# Substitutions in a minibinder against a HicA domain toxin

The binder covered a surface of the target, the HicA domain toxin component of a toxin-antitoxin system, that ran from a pair of strands across a helical stretch to an exposed loop.

Target: MPYNALGDLYKIEVVKRLQKMGCNVKSVHALNLILEKMGILIHSGDHWLTSKNGVKYTIYSSQVFDADAWHPSIVDAVLEYLQNSGRA

Starting 87-residue minibinder: GETKEEEAERLFNERYSPEEQQEMLNLPEDVRRIKFEAFVAQYELLKARGASSAELLVTLRVIIRLFPGIPGLLPDFIKEMEKILAQ

Folding the sequences together gives this model.
């Protein structure tokens, strides 16, 4: 698959987009906790590892430890999760 | 030109520096298993999306070379690689 040079976000950019959409996500750490609850990340020692279920959002990351490139659709996925998990 | 095998080797080394390859080889066992499962899922996703033979071969190189020692799976991935090279 060709790399989408315009698409991928750092986690801080995901946080900023969620904040602009009115979500109370204050930090990358808060985002990691949400991604863990969604089953997208696994917290192992000091690392936040992309699970097999999360790989579709990080397909173009180096994936050495923690993914540093996230497909923009993760923003909508997090928003949908937060809306469905008891904020409705 | 370049064979599929030669292209995959070049792309693999362009994508993962020698330092990054060594870092993956040195990951703790629990991290290695998680990363292995993620790369296998990535391979299946790329295959389902119709990714090029080169991209599929690069991903198989990651699985075979950088995650050795996971029992019972290496022959399956080598067979898959051979299938792609035969196309």

All structures and binding effects were computed, not measured. Each mutant was made from the baseline, the best design up to that point. Substitutions always refer to the binder, whose third helix supplied most of the initial contacts.

## Q42->R/L45->A

In helix 3, Q42 lay against target V55 and I59 and hydrogen-bonded to the I59 backbone, while L45 met target K56 and I59. The calculation strongly disfavored the mutant and gave no reliable complex. Added charge and lost bulk may both have suited this largely nonpolar patch poorly.

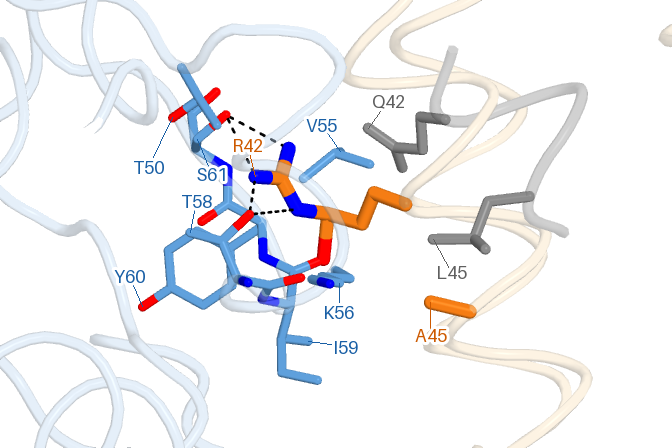
Q42->R/L45->A near target V55, K56 and I59, with old side chains gray, new ones orange and target residues blue. In every panel, a dashed line is a polar contact in that particular model; the text counts only contacts that most of the models share.

## I34->A/E37->N/F39->R

Along helix 3, I34 contacted target I42 and L49, E37 grazed target K52, and F39 met target Q63. Predicted affinity was far lower, and the binder could not be placed with confidence. Removing two hydrophobic side chains was a plausible cause.

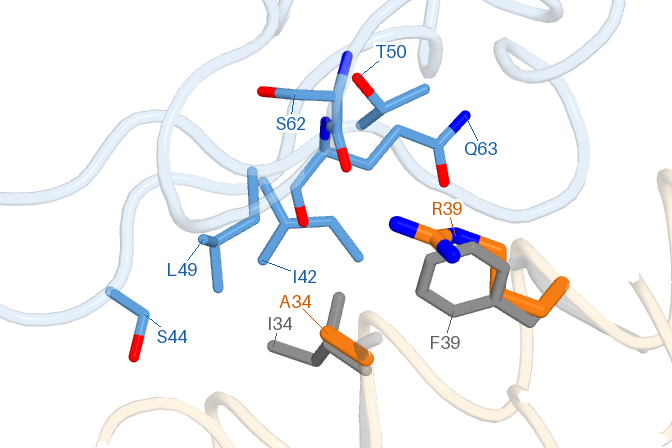
I34->A and F39->R, overlaid on the baseline pose, near target I42, L49 and Q63.

## V31->A/K35->R/E55->K

V31 rested on target L49, and K35 touched target V64 and hydrogen-bonded to the Q63 backbone. E55, in helix 4, had no stable partner. Computed binding went down. R35 kept the hydrogen bond and K55 reached target Y60, but A31 only brushed L49 and position 35 lost V64, suggesting poorer nonpolar coverage.

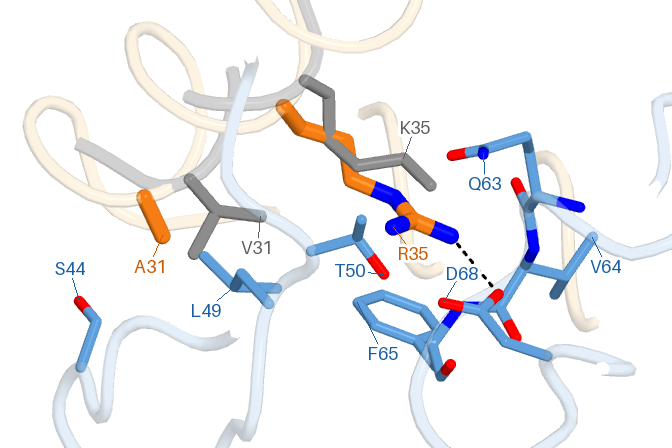
V31->A and K35->R near target L49, Q63 and V64.

## K35->P/L45->F/A51->L

K35 bordered target Q63 and V64, L45 covered target K56 and I59, and the loop residue A51 made no lasting contact. The mutant was predicted to bind much more weakly, with no dependable pose. Proline, lacking a backbone amide hydrogen, may have disrupted helix 3.

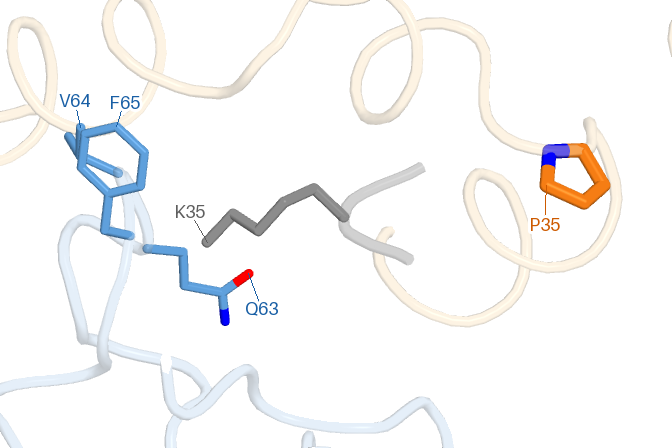
K35->P, overlaid on the baseline pose, near target Q63, V64 and F65.

## E20->K/Q42->M/A51->Q

E20, in helix 2, touched target V64, Q42 engaged target V55 and I59, and A51 was free. The calculation favored this mutant, which became the baseline. The binder shifted, bringing V31 to target H47 and K35 to target L49. M42 only skimmed target V55, T58 and Y60, and neither K20 nor Q51 had a steady partner, so the new side chains' contacts did not explain the gain.

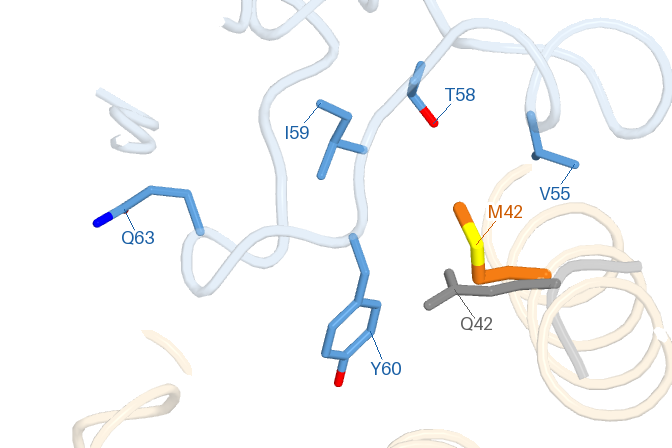
Q42->M near target V55, T58, I59 and Y60.

## R15->H/F39->L

R15, in helix 1, lay against target S62, while F39 no longer had a regular partner. Predicted affinity was higher, and both substitutions were kept. In a shifted pose, H15 met target F65, L39 met target Q63 and V64, and binder Y16 hydrogen-bonded to the V64 backbone. The smaller side chains may have let the target loop settle closer.

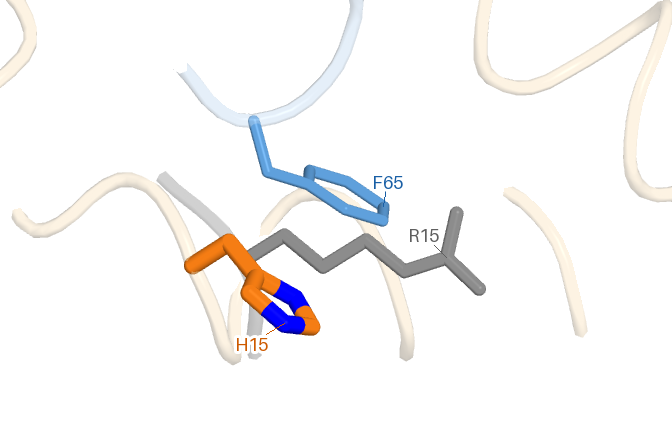
R15->H near target F65, with the previous binder overlaid on the new pose.

## L11->I/K35->H/E37->G

L11 and E37 lightly touched target F65 and K52, respectively. K35 now contacted target L49 and formed a salt bridge with target D66. Computed binding fell sharply, leaving the placement uncertain. Glycine may have destabilized helix 3, and histidine may have covered L49 poorly.

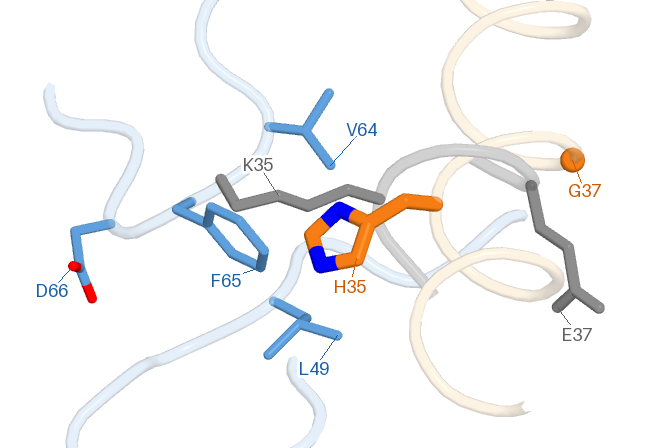
K35->H and E37->G, with target L49, V64, F65 and D66.

## K35->L/L46->Q/Q51->A

K35 held target L49 and D66, L46 in helix 3 leaned on target Y60, and Q51 remained unengaged. The mutant was predicted to bind more tightly and became the baseline. The pose moved again: L35 nestled among target L49, V64 and F65, while Q46 hydrogen-bonded to target S62 and the I59 backbone. Restored A51 grazed target M1. Nonpolar burial and new hydrogen bonds apparently outweighed the lost salt bridge.

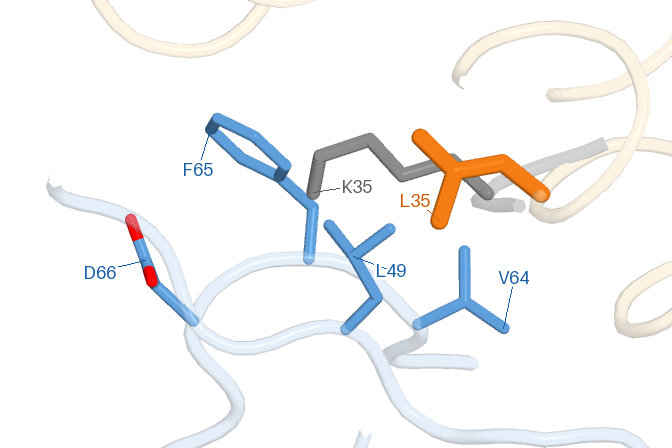
K35->L near target L49, V64, F65 and D66.

## H15->R/Q46->L

H15 now sat against target S61, and Q46 was hydrogen-bonded to target I59 and S62. Predicted affinity was lower. R15 gained a hydrogen bond to the S61 backbone, but L46, although still touching I59, could not reproduce glutamine's polar interactions, which probably mattered more.

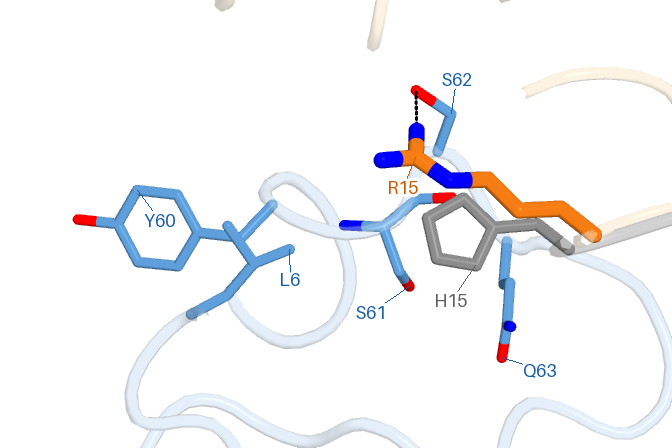
H15->R near target Y60, S61, S62 and Q63.

## L35->E/Q46->L

L35 contacted target L49, V64 and F65, while Q46 bridged target I59 and S62. Computed binding went down steeply. E35 retained only L49, and L46 again lacked the hydrogen bonds. Since the previous mutant shared Q46->L, the larger drop suggested a cost for placing a carboxylate in this hydrophobic cluster, near target D66.

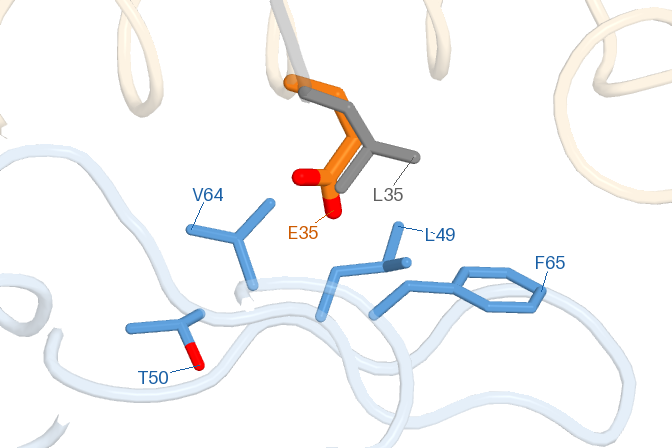
L35->E near target L49, V64 and F65.

## E23->A/T59->V

E23, in helix 2, touched target F65 but lay close to the like-charged target D66. T59, in helix 4, hydrogen-bonded to target S62. The calculation favored the pair, and both were carried forward. A23 kept the F65 contact, V59 only grazed S62, and binder R49 reached target I59. Relief of charge repulsion was a likely contributor, though it was not tested alone.

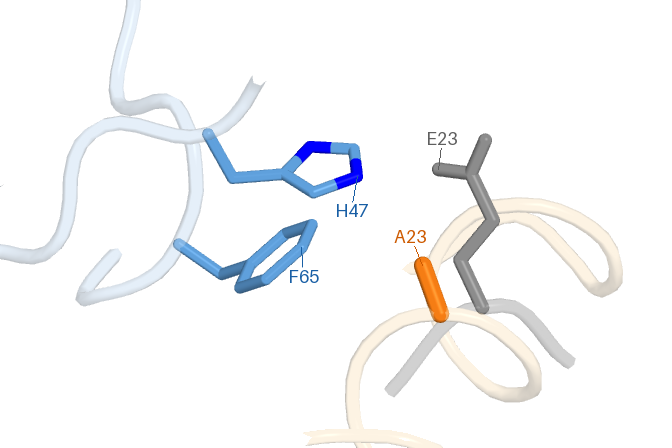
E23->A near target H47 and F65.

## L35->A/L45->F

L35 covered target L49 and V64, and L45 covered target K56 and I59. The mutant was predicted to bind more weakly. A35 scarcely reached its partners, and F45 contacted target V55 instead. Alanine seemed too short and the aromatic ring a poorer fit than leucine.

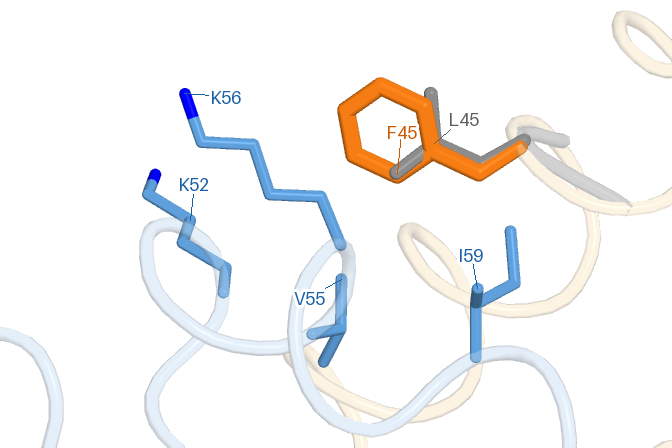
L45->F near target V55, K56 and I59.

## I34->W/L39->W/Q46->F

I34 brushed target I42, L39 rested on target V64, and Q46 hydrogen-bonded to target I59 and S62. The calculation heavily disfavored the mutant, and no convincing complex emerged. The large rings probably crowded the helix 3 face, and phenylalanine could not supply glutamine's hydrogen bonds.

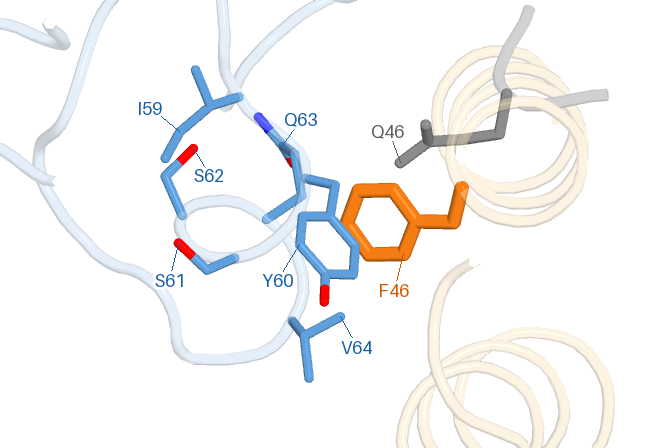
Q46->F near target I59, Y60 and S62.

## K20->E/R49->S/L66->I

K20 now lay against target F65, and binder R49, in helix 3, against target I59 and Y60. L66, in helix 4, had no steady contact. Predicted affinity was much lower, without a trustworthy pose. Glutamate may have been repelled by target D66, and serine was probably too short to replace arginine.

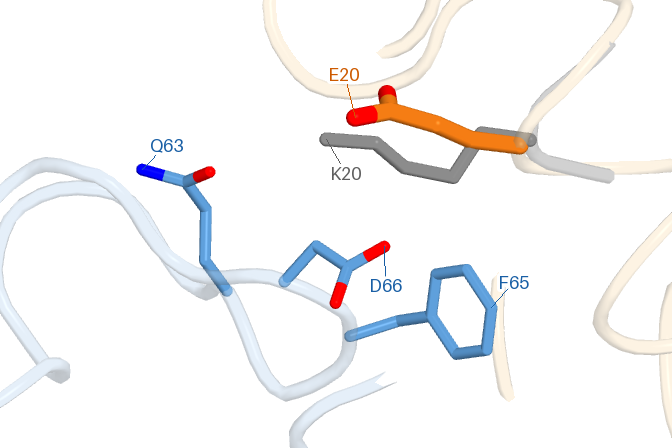
K20->E, overlaid on the baseline pose, near target Q63, F65 and D66.

## H15->Q/L35->S

H15 contacted target Y3, S61 and Q63, and L35 contacted target L49 and V64. Computed binding went down. Q15 only skimmed S61 and Q63, and S35 hardly reached L49. Losing the ring and the leucine's bulk seemed to loosen both patches.

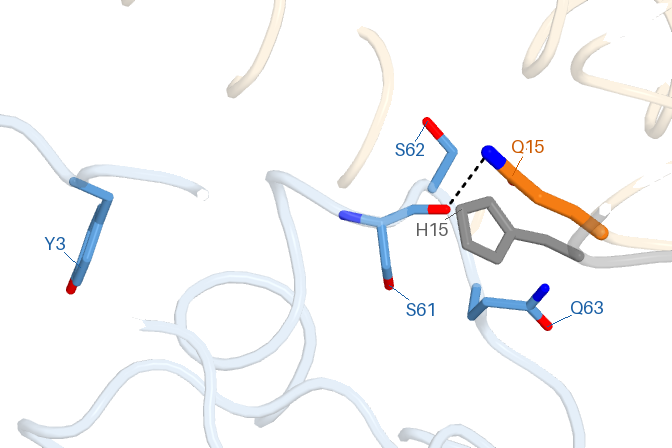
H15->Q near target Y3, S61 and Q63.

## L27->F/A38->V

L27, in the loop before helix 3, touched target L49 and F65, and A38 faced target S51. The mutant was predicted to bind far more weakly. F27 exchanged L49 for target H47, V38 added target V64, and binder E37 formed a salt bridge with target K52. However, Q46 lost its hydrogen bond to target S62, and H15 and R49 lost contacts, suggesting that the extra bulk unseated other parts of the interface.

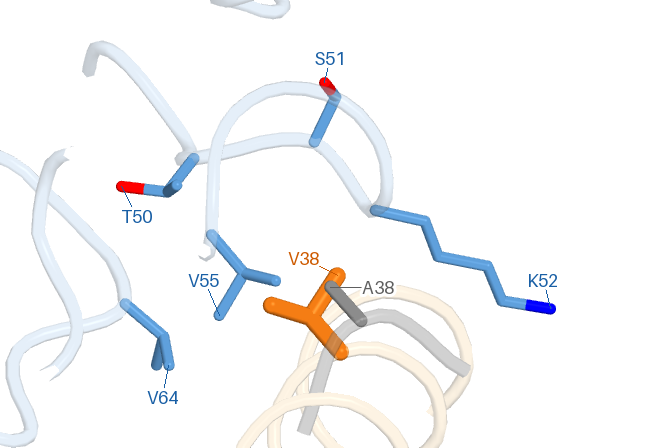
A38->V near target S51, V55 and V64.

## K20->L/A41->F/V58->Q

K20 rested on target F65, A41 in helix 3 grazed target K52 and V55, and V58 in helix 4 grazed target S62. Predicted affinity dropped sharply, and the pose was unresolved. Phenylalanine may not have fitted at position 41, although the three effects could not be separated.

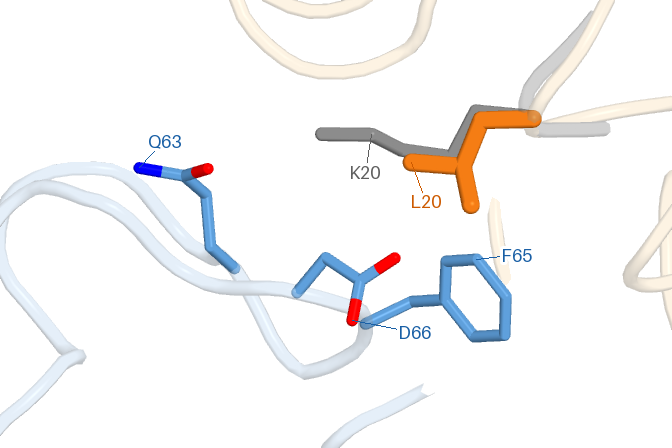
K20->L, overlaid on the baseline pose, near target Q63, F65 and D66.

## The resulting design and the target's preferences

The best design carried R15->H/E20->K/E23->A/K35->L/F39->L/Q42->M/L46->Q/T59->V. It was predicted to bind far more tightly than the starting design, with a confidently modelled interface.

Final sequence: GETKEEEAERLFNEHYSPEKQQAMLNLPEDVRRILFEALVAMYELQKARGASSAELLVVLRVIIRLFPGIPGLLPDFIKEMEKILAQ

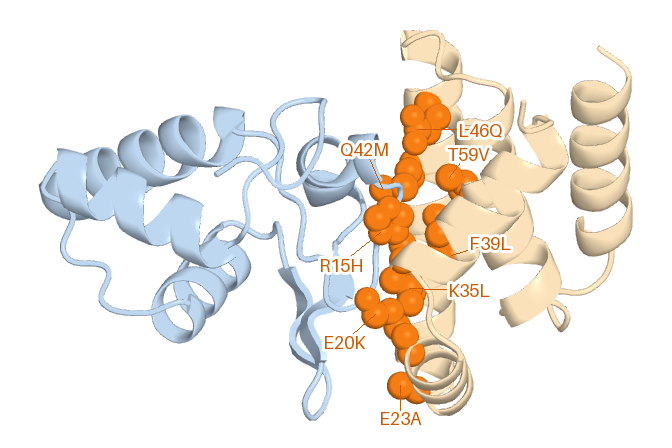
The final complex, with the target pale blue, the binder pale orange and side chains that differ from the start as orange spheres.

Because substitutions were always made in groups, preferences at single positions remained inferences. The predictions favored medium-sized nonpolar side chains over target L49, V64 and F65, supplied by binder L27, L35 and L39, with A23 and M24 beside F65. Binder M42 and L45 similarly covered target V55, K56 and I59.

The stretch from target I59 to V64 also offered polar partners. There the predictions favored glutamine at binder position 46, hydrogen-bonded to target S62 and the I59 backbone, and histidine at 15, against target Y3, S61 and Q63. Binder Y16 added hydrogen bonds to the target backbone, and the long side chains of K20 and R49 lay against target F65 and I59/Y60, respectively.

The predictions argued against acidic residues at binder positions 20, 23 and 35, near target D66, and against shrinking L35 or making position 46 nonpolar. They also disfavored mutants with proline or glycine in helix 3, or with added bulk, especially aromatic rings, along its contact face.